The starting design is an antibody Fv against bacterial small ribosomal subunit protein uS9, and it uses both chains to sit on a largely helical patch and the adjoining loops.

Target: MTKTGQNQDYTHAVGRRKTAVARVRIINDKSKGLNITVNGKDFKEYFPYFQWQETILAPLKVAGRENITISVRVAGGGQRGQADSVGHGISRALLKTDETLRPNLKKEKLLTRDSRKKERKKPGLKKARKAPQWSKR

Starting design: VH: QVQLVQSGAEVKKPGASVKVSCKAFGYTFTSYYIHWVRQAPGQGLEWVGWIYMAFAYTNYAQKFQGRVTMTRDTSISTAYMELSRLRSDDTAVYYCARSYSASTGLDIWGQGTMVTVSS VL: DIQMTQSPSSVSASVGDRVTIACRASESVENDLNWYQQRPGKAPQLLIYAASTLQSGVPSRFSGSGSGTDFTLTINSLQPEDFATYYCQQMYKKPGTFGGGTKLEIK

All structures and outcomes here are computational predictions, not measurements. Numbering runs sequentially along each chain.

Target Phe50 is surrounded by heavy Trp47 and Trp50 and light Met91 and Lys94, and its backbone hydrogen-bonds to that of light Tyr92. Heavy CDR2 lies across target Leu34, Phe43, Lys44, Leu57 and Lys61. Heavy Tyr33 and the backbone of heavy Ala102 hydrogen-bond to target Glu54, while salt bridges join heavy Arg72 to target Glu66 and light Glu30 to target Arg80. This design is the first reference.

Introduced together, heavy S103T and light Y92V/K93W/K94L give a severely compromised predicted affinity. In the reference, the three light residues cover target Pro48, Tyr49 and Phe50, and heavy Ser103 grazes target Phe50 and Gln51. The variant has no reliable pose, and the loss can't be pinned on any one substitution.

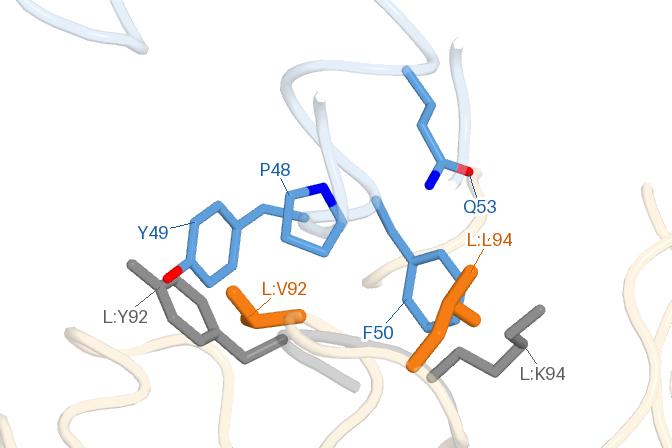
Light K94L and Y92V are overlaid on the reference pose near target Pro48, Tyr49, Phe50 and Gln53, with old side chains gray, new ones orange and target residues blue. Only one of the repeated predictions is pictured each time, with dashes for its possible hydrogen bonds; the description keeps to bonds found in a majority of the models.

Introducing light K93Y alone sharply lowers predicted affinity. The lysine rests against target Pro48 and Tyr49, whereas with tyrosine the complex can't be placed with confidence. A rigid ring may fit this loop less easily than a flexible chain does.

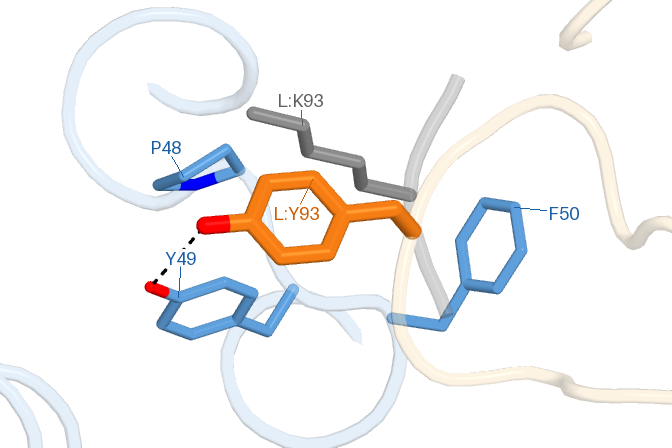
Light K93Y is shown with target Pro48, Tyr49 and Phe50.

The light K94F variant is predicted to perform far worse than the reference. Lys94 lies against target Phe50, so aromatic stacking might seem attractive, but no convincing pose emerges. Plausibly the space around Phe50 is too crowded for another ring.

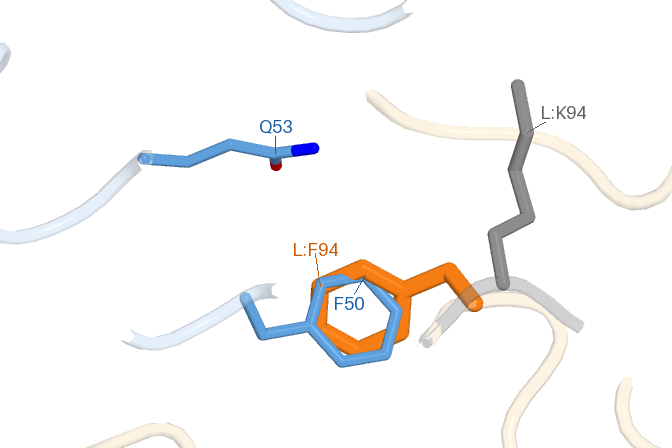
Light K94F is overlaid on the reference pose beside target Phe50 and Gln53.

With heavy S103E, modelled affinity is badly compromised. The serine only brushes target Phe50 and Gln51, and the variant's placement is uncertain. With so little contact to lose, the added length or charge is the likelier problem.

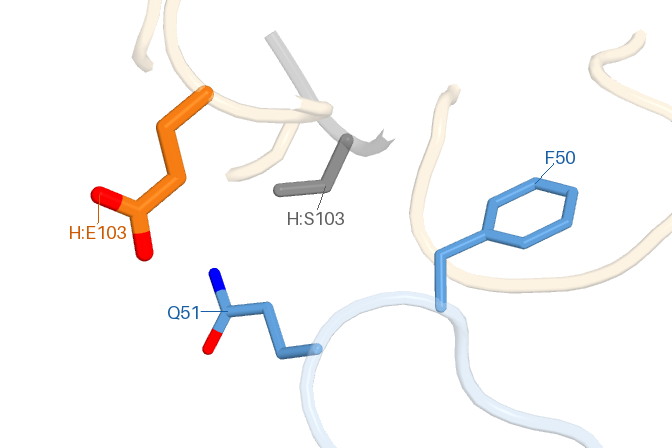
Heavy S103E is overlaid on the reference pose near target Phe50 and Gln51.

Introducing heavy S101M greatly lowers expected affinity. Ser101 just reaches target Glu54, and methionine leaves no dependable pose to inspect. A long nonpolar chain may disturb heavy CDR3 or the hydrogen bonds around that glutamate.

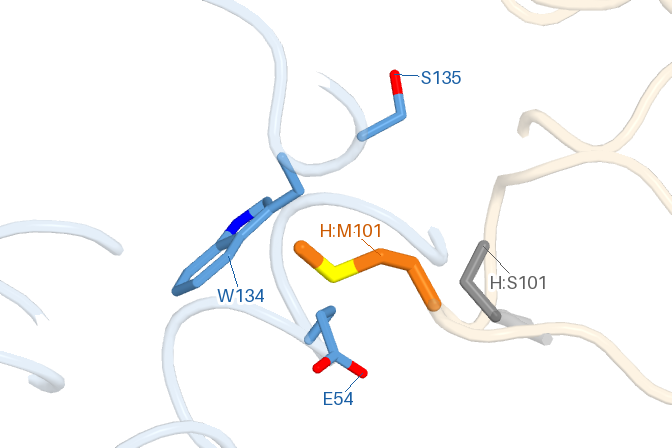
Heavy S101M is shown with target Glu54, Trp134 and Ser135.

The light D32F variant is predicted to perform far better than the reference and takes its place. The aspartate in light CDR1 hardly meets target Gln51, while phenylalanine packs against it, and heavy Ser101 now settles against target Glu54 too. The ring probably offers the glutamine a broad face to lie on, without the cost of partly burying a charge.

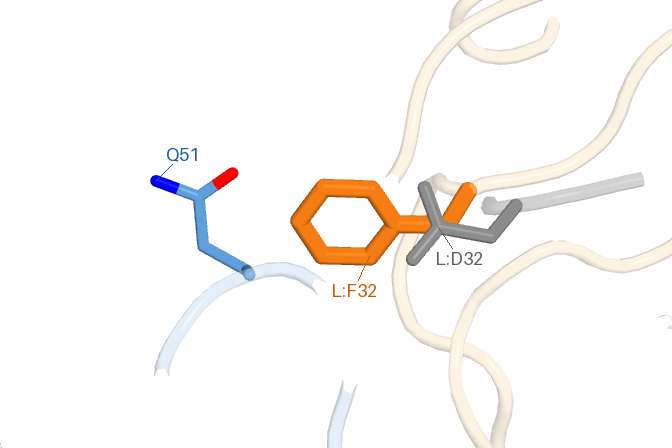
Light D32F is shown beside target Gln51.

On that background, heavy Y52Q/S101Y with light N31Y/M91A gives a much weaker predicted affinity. In the reference, heavy Tyr52 and Ser101 contact target Lys61 and Glu54 respectively, light Met91 contacts target Phe50, and light Asn31 skims target Trp134. The variant has no trustworthy pose, so lost packing and added bulk can't be told apart as causes.

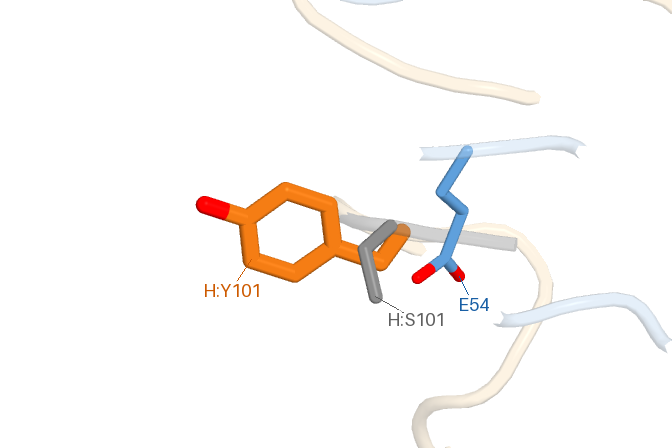
Heavy S101Y is shown beside target Glu54.

Introducing heavy A54S keeps predicted affinity about the same, and the reference stands. Both side chains make only glancing contact with target Glu66. The pose shifts, removing the salt bridge from heavy Arg72 to that glutamate and the contact of heavy Phe55 with target Arg65, which suggests neither is critical.

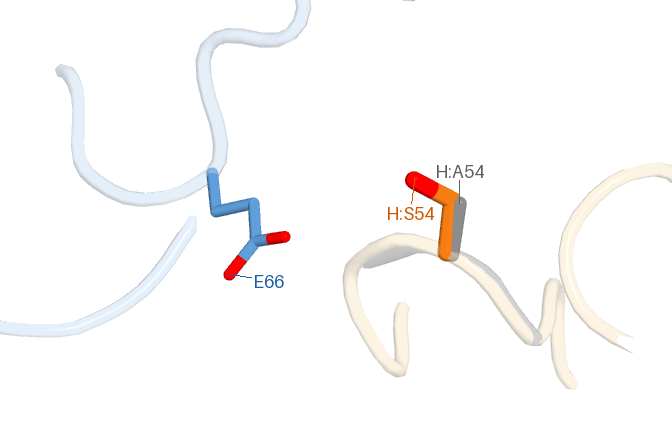
Heavy A54S is shown near target Glu66, with the old binder overlaid on the new pose.

The variant combining heavy Y52A/Y100I and light F32L/Y92D is predicted to perform far worse than the reference. Four aromatic rings go at once: heavy Tyr52 on target Lys61, heavy Tyr100 marginally touching the same lysine, light Phe32 on target Gln51, and light Tyr92 on target Tyr49. No reliable pose remains. Lost packing is a reasonable guess, though no position is isolated.

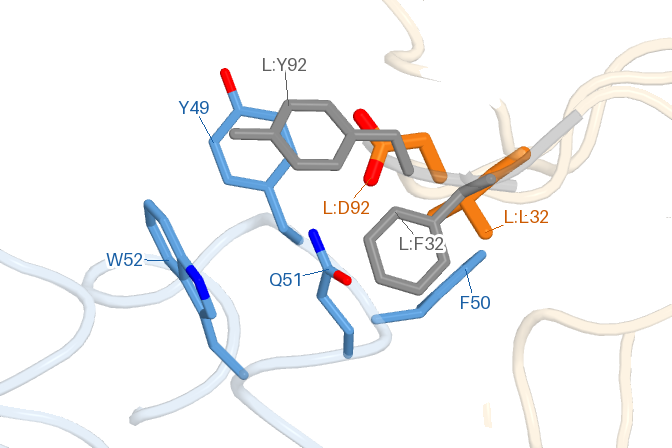
Light Y92D and F32L are shown with target Tyr49, Phe50, Gln51 and Trp52.

Introduced into the binder, light G96A gives an improved predicted affinity and joins light D32F in the reference. The pose shifts, but alanine, like glycine, only grazes target Phe50, so the contacts don't explain the gain. Alanine restricts the backbone more and may steady light CDR3.

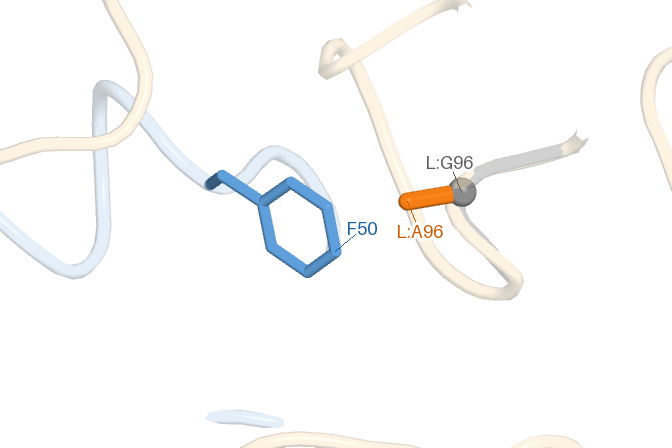
Light G96A is shown near target Phe50, with the old binder overlaid on the new pose.

Introducing heavy S101N/S103A with light K93R/K94P lowers computed affinity. Light Arg93 and Pro94 retain the contacts with target Tyr49 and Phe50, and heavy Asn101 grazes target Glu54 as the serine does in this reference. Heavy Ala103 loses faint contacts with target Gln51 and Pro123. As the binder shifts, light Ala96 packs against target Phe50 while light Met91 comes away, and two hydrogen bonds disappear: heavy Tyr33 to target Glu54, and heavy Asn59 to target Gln53. These indirect losses may account for the decline.

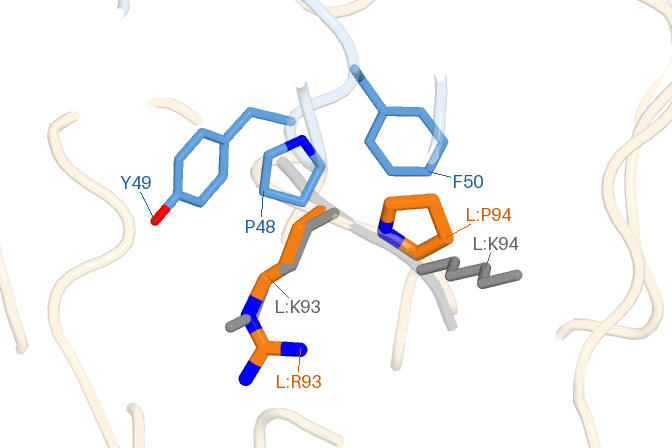
Light K93R and K94P are shown with target Pro48, Tyr49 and Phe50.

The light K94S variant is predicted to perform on par with the reference and isn't carried forward. Serine still meets target Phe50, although the shifted pose lacks the hydrogen bond from heavy Asn59 to target Gln53. The lysine's charge therefore looks dispensable here, which points to bulk as the trouble with light K94F.

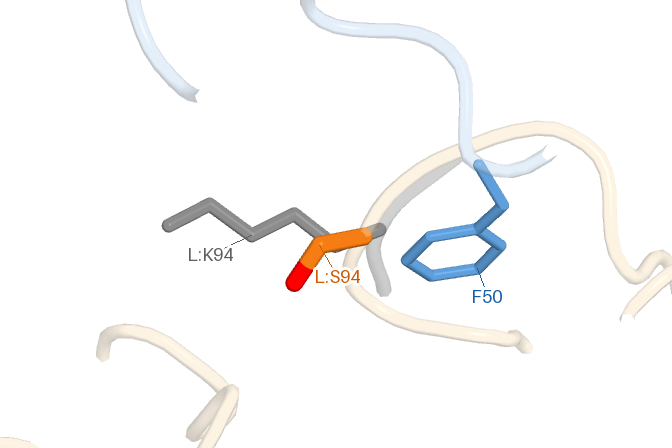
Light K94S is shown beside target Phe50.

With heavy Y32T, predicted affinity is compromised. Neither residue contacts the target consistently, so there is no direct explanation. The pose does move, and the tyrosine might help support the neighbouring binding loops.

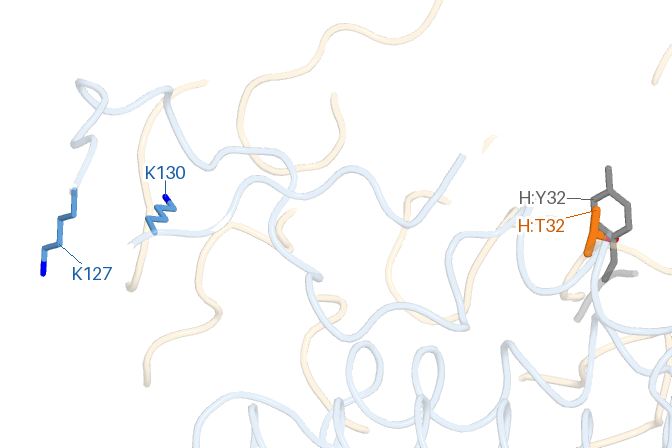
Heavy Y32T is shown with target Lys127 and Lys130.

Introducing heavy Y33S/Y100W/S103E with light Y92H steeply lowers predicted affinity. Heavy Ser33 gives up the tyrosine's hydrogen bond and packing with target Glu54. Heavy Trp100 lies against target Lys127, whereas the tyrosine packs against target Lys126 and bonds to its backbone. Heavy Glu103 gains a hydrogen bond to target Gln51, and light His92 preserves the contacts with target Tyr49 and Phe50. In the shifted pose, heavy Tyr52 reaches target Leu57 but light Met91 leaves target Phe50. Losing Tyr33 is a plausible cause, but heavy S103E is also damaging by itself in the starting design.

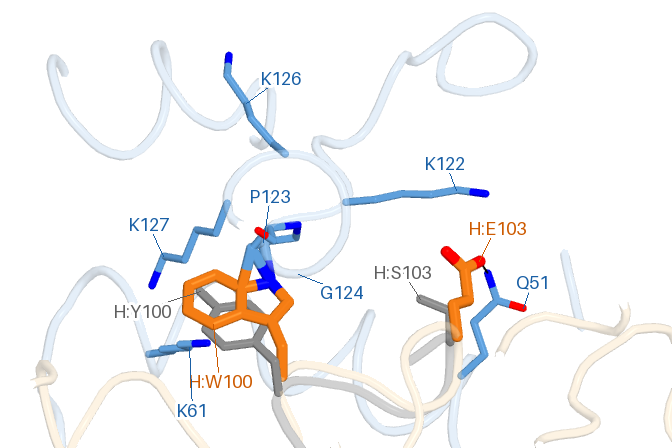
Heavy Y100W and S103E are shown with target residues including Gln51, Lys61, Lys126 and Lys127.

The heavy W50L/A54L/Y57V/T58D variant is predicted to perform better than the reference and replaces it. Heavy Leu50 keeps the tryptophan's contact with target Phe50, and heavy Leu54 packs against target Lys61, where alanine merely grazes target Glu66. Heavy Val57 still covers target Phe43, Lys44 and Leu57, without the tyrosine's hydrogen bond to target Gln53. Heavy Asp58 trades a backbone hydrogen bond with target Lys44 for a salt bridge.

The pose adjusts as well. Heavy Ala102 gains contact with target Gln51, light Lys93 meets target Pro48, and light Lys94 bonds to the backbone of target Lys44, while heavy Tyr52 leaves target Lys61. The charge pair and extra packing could explain the gain, but the four substitutions have to share the credit.

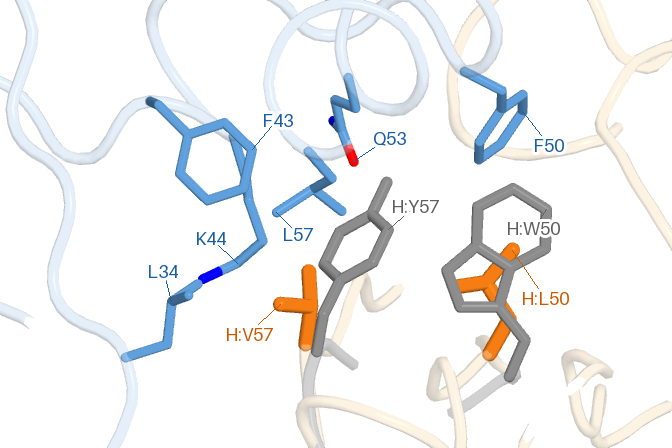
Heavy Y57V and W50L are shown with target Leu34, Phe43, Lys44, Phe50, Gln53 and Leu57.

That variant is the best overall and is predicted to bind far better than the start. It carries heavy W50L/A54L/Y57V/T58D and light D32F/G96A.

Final design: VH: QVQLVQSGAEVKKPGASVKVSCKAFGYTFTSYYIHWVRQAPGQGLEWVGLIYMLFAVDNYAQKFQGRVTMTRDTSISTAYMELSRLRSDDTAVYYCARSYSASTGLDIWGQGTMVTVSS VL: DIQMTQSPSSVSASVGDRVTIACRASESVENFLNWYQQRPGKAPQLLIYAASTLQSGVPSRFSGSGSGTDFTLTINSLQPEDFATYYCQQMYKKPATFGGGTKLEIK

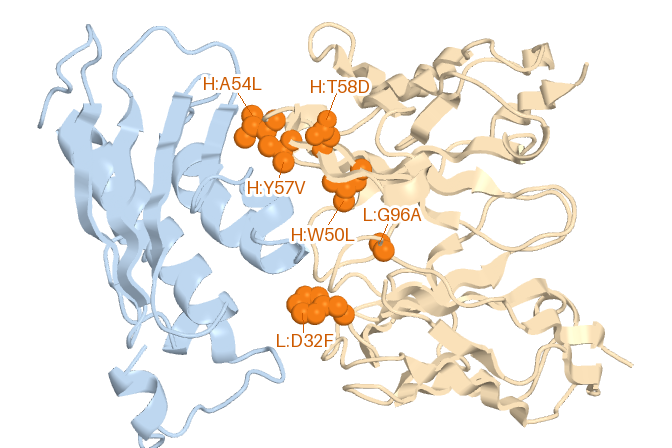
The final complex is shown with the target pale blue, the binder pale orange and the side chains that differ from the start as orange spheres.

For this target, the predictions favor a snug, mostly nonpolar enclosure for its Phe50, built around heavy Trp47 and Leu50 and light Met91, Lys94 and Ala96. Light Tyr92 and Lys93 follow the target's Pro48 and Tyr49 loop. The clearest single gain is an aromatic face at light position 32 against target Gln51, and alanine is preferred to glycine at light position 96.

On the heavy side, the favored design lays hydrophobic Leu54, Phe55 and Val57 over the patch around target Leu34, Phe43, Leu57 and Lys61. It also supplies polar partners: heavy Tyr33 and the Ala102 backbone for target Glu54, heavy Asn59 for target Gln53, and opposite charges from heavy Asp58, light Glu30 and light Lys94 for target Lys44, Arg80 and Glu45 respectively. Most of these aren't tested individually.

The predictions argue against aromatic rings at light positions 93 and 94, long side chains in place of heavy Ser101 and Ser103, and shrinking heavy Tyr32 to threonine, even though that residue makes no steady contact with the target.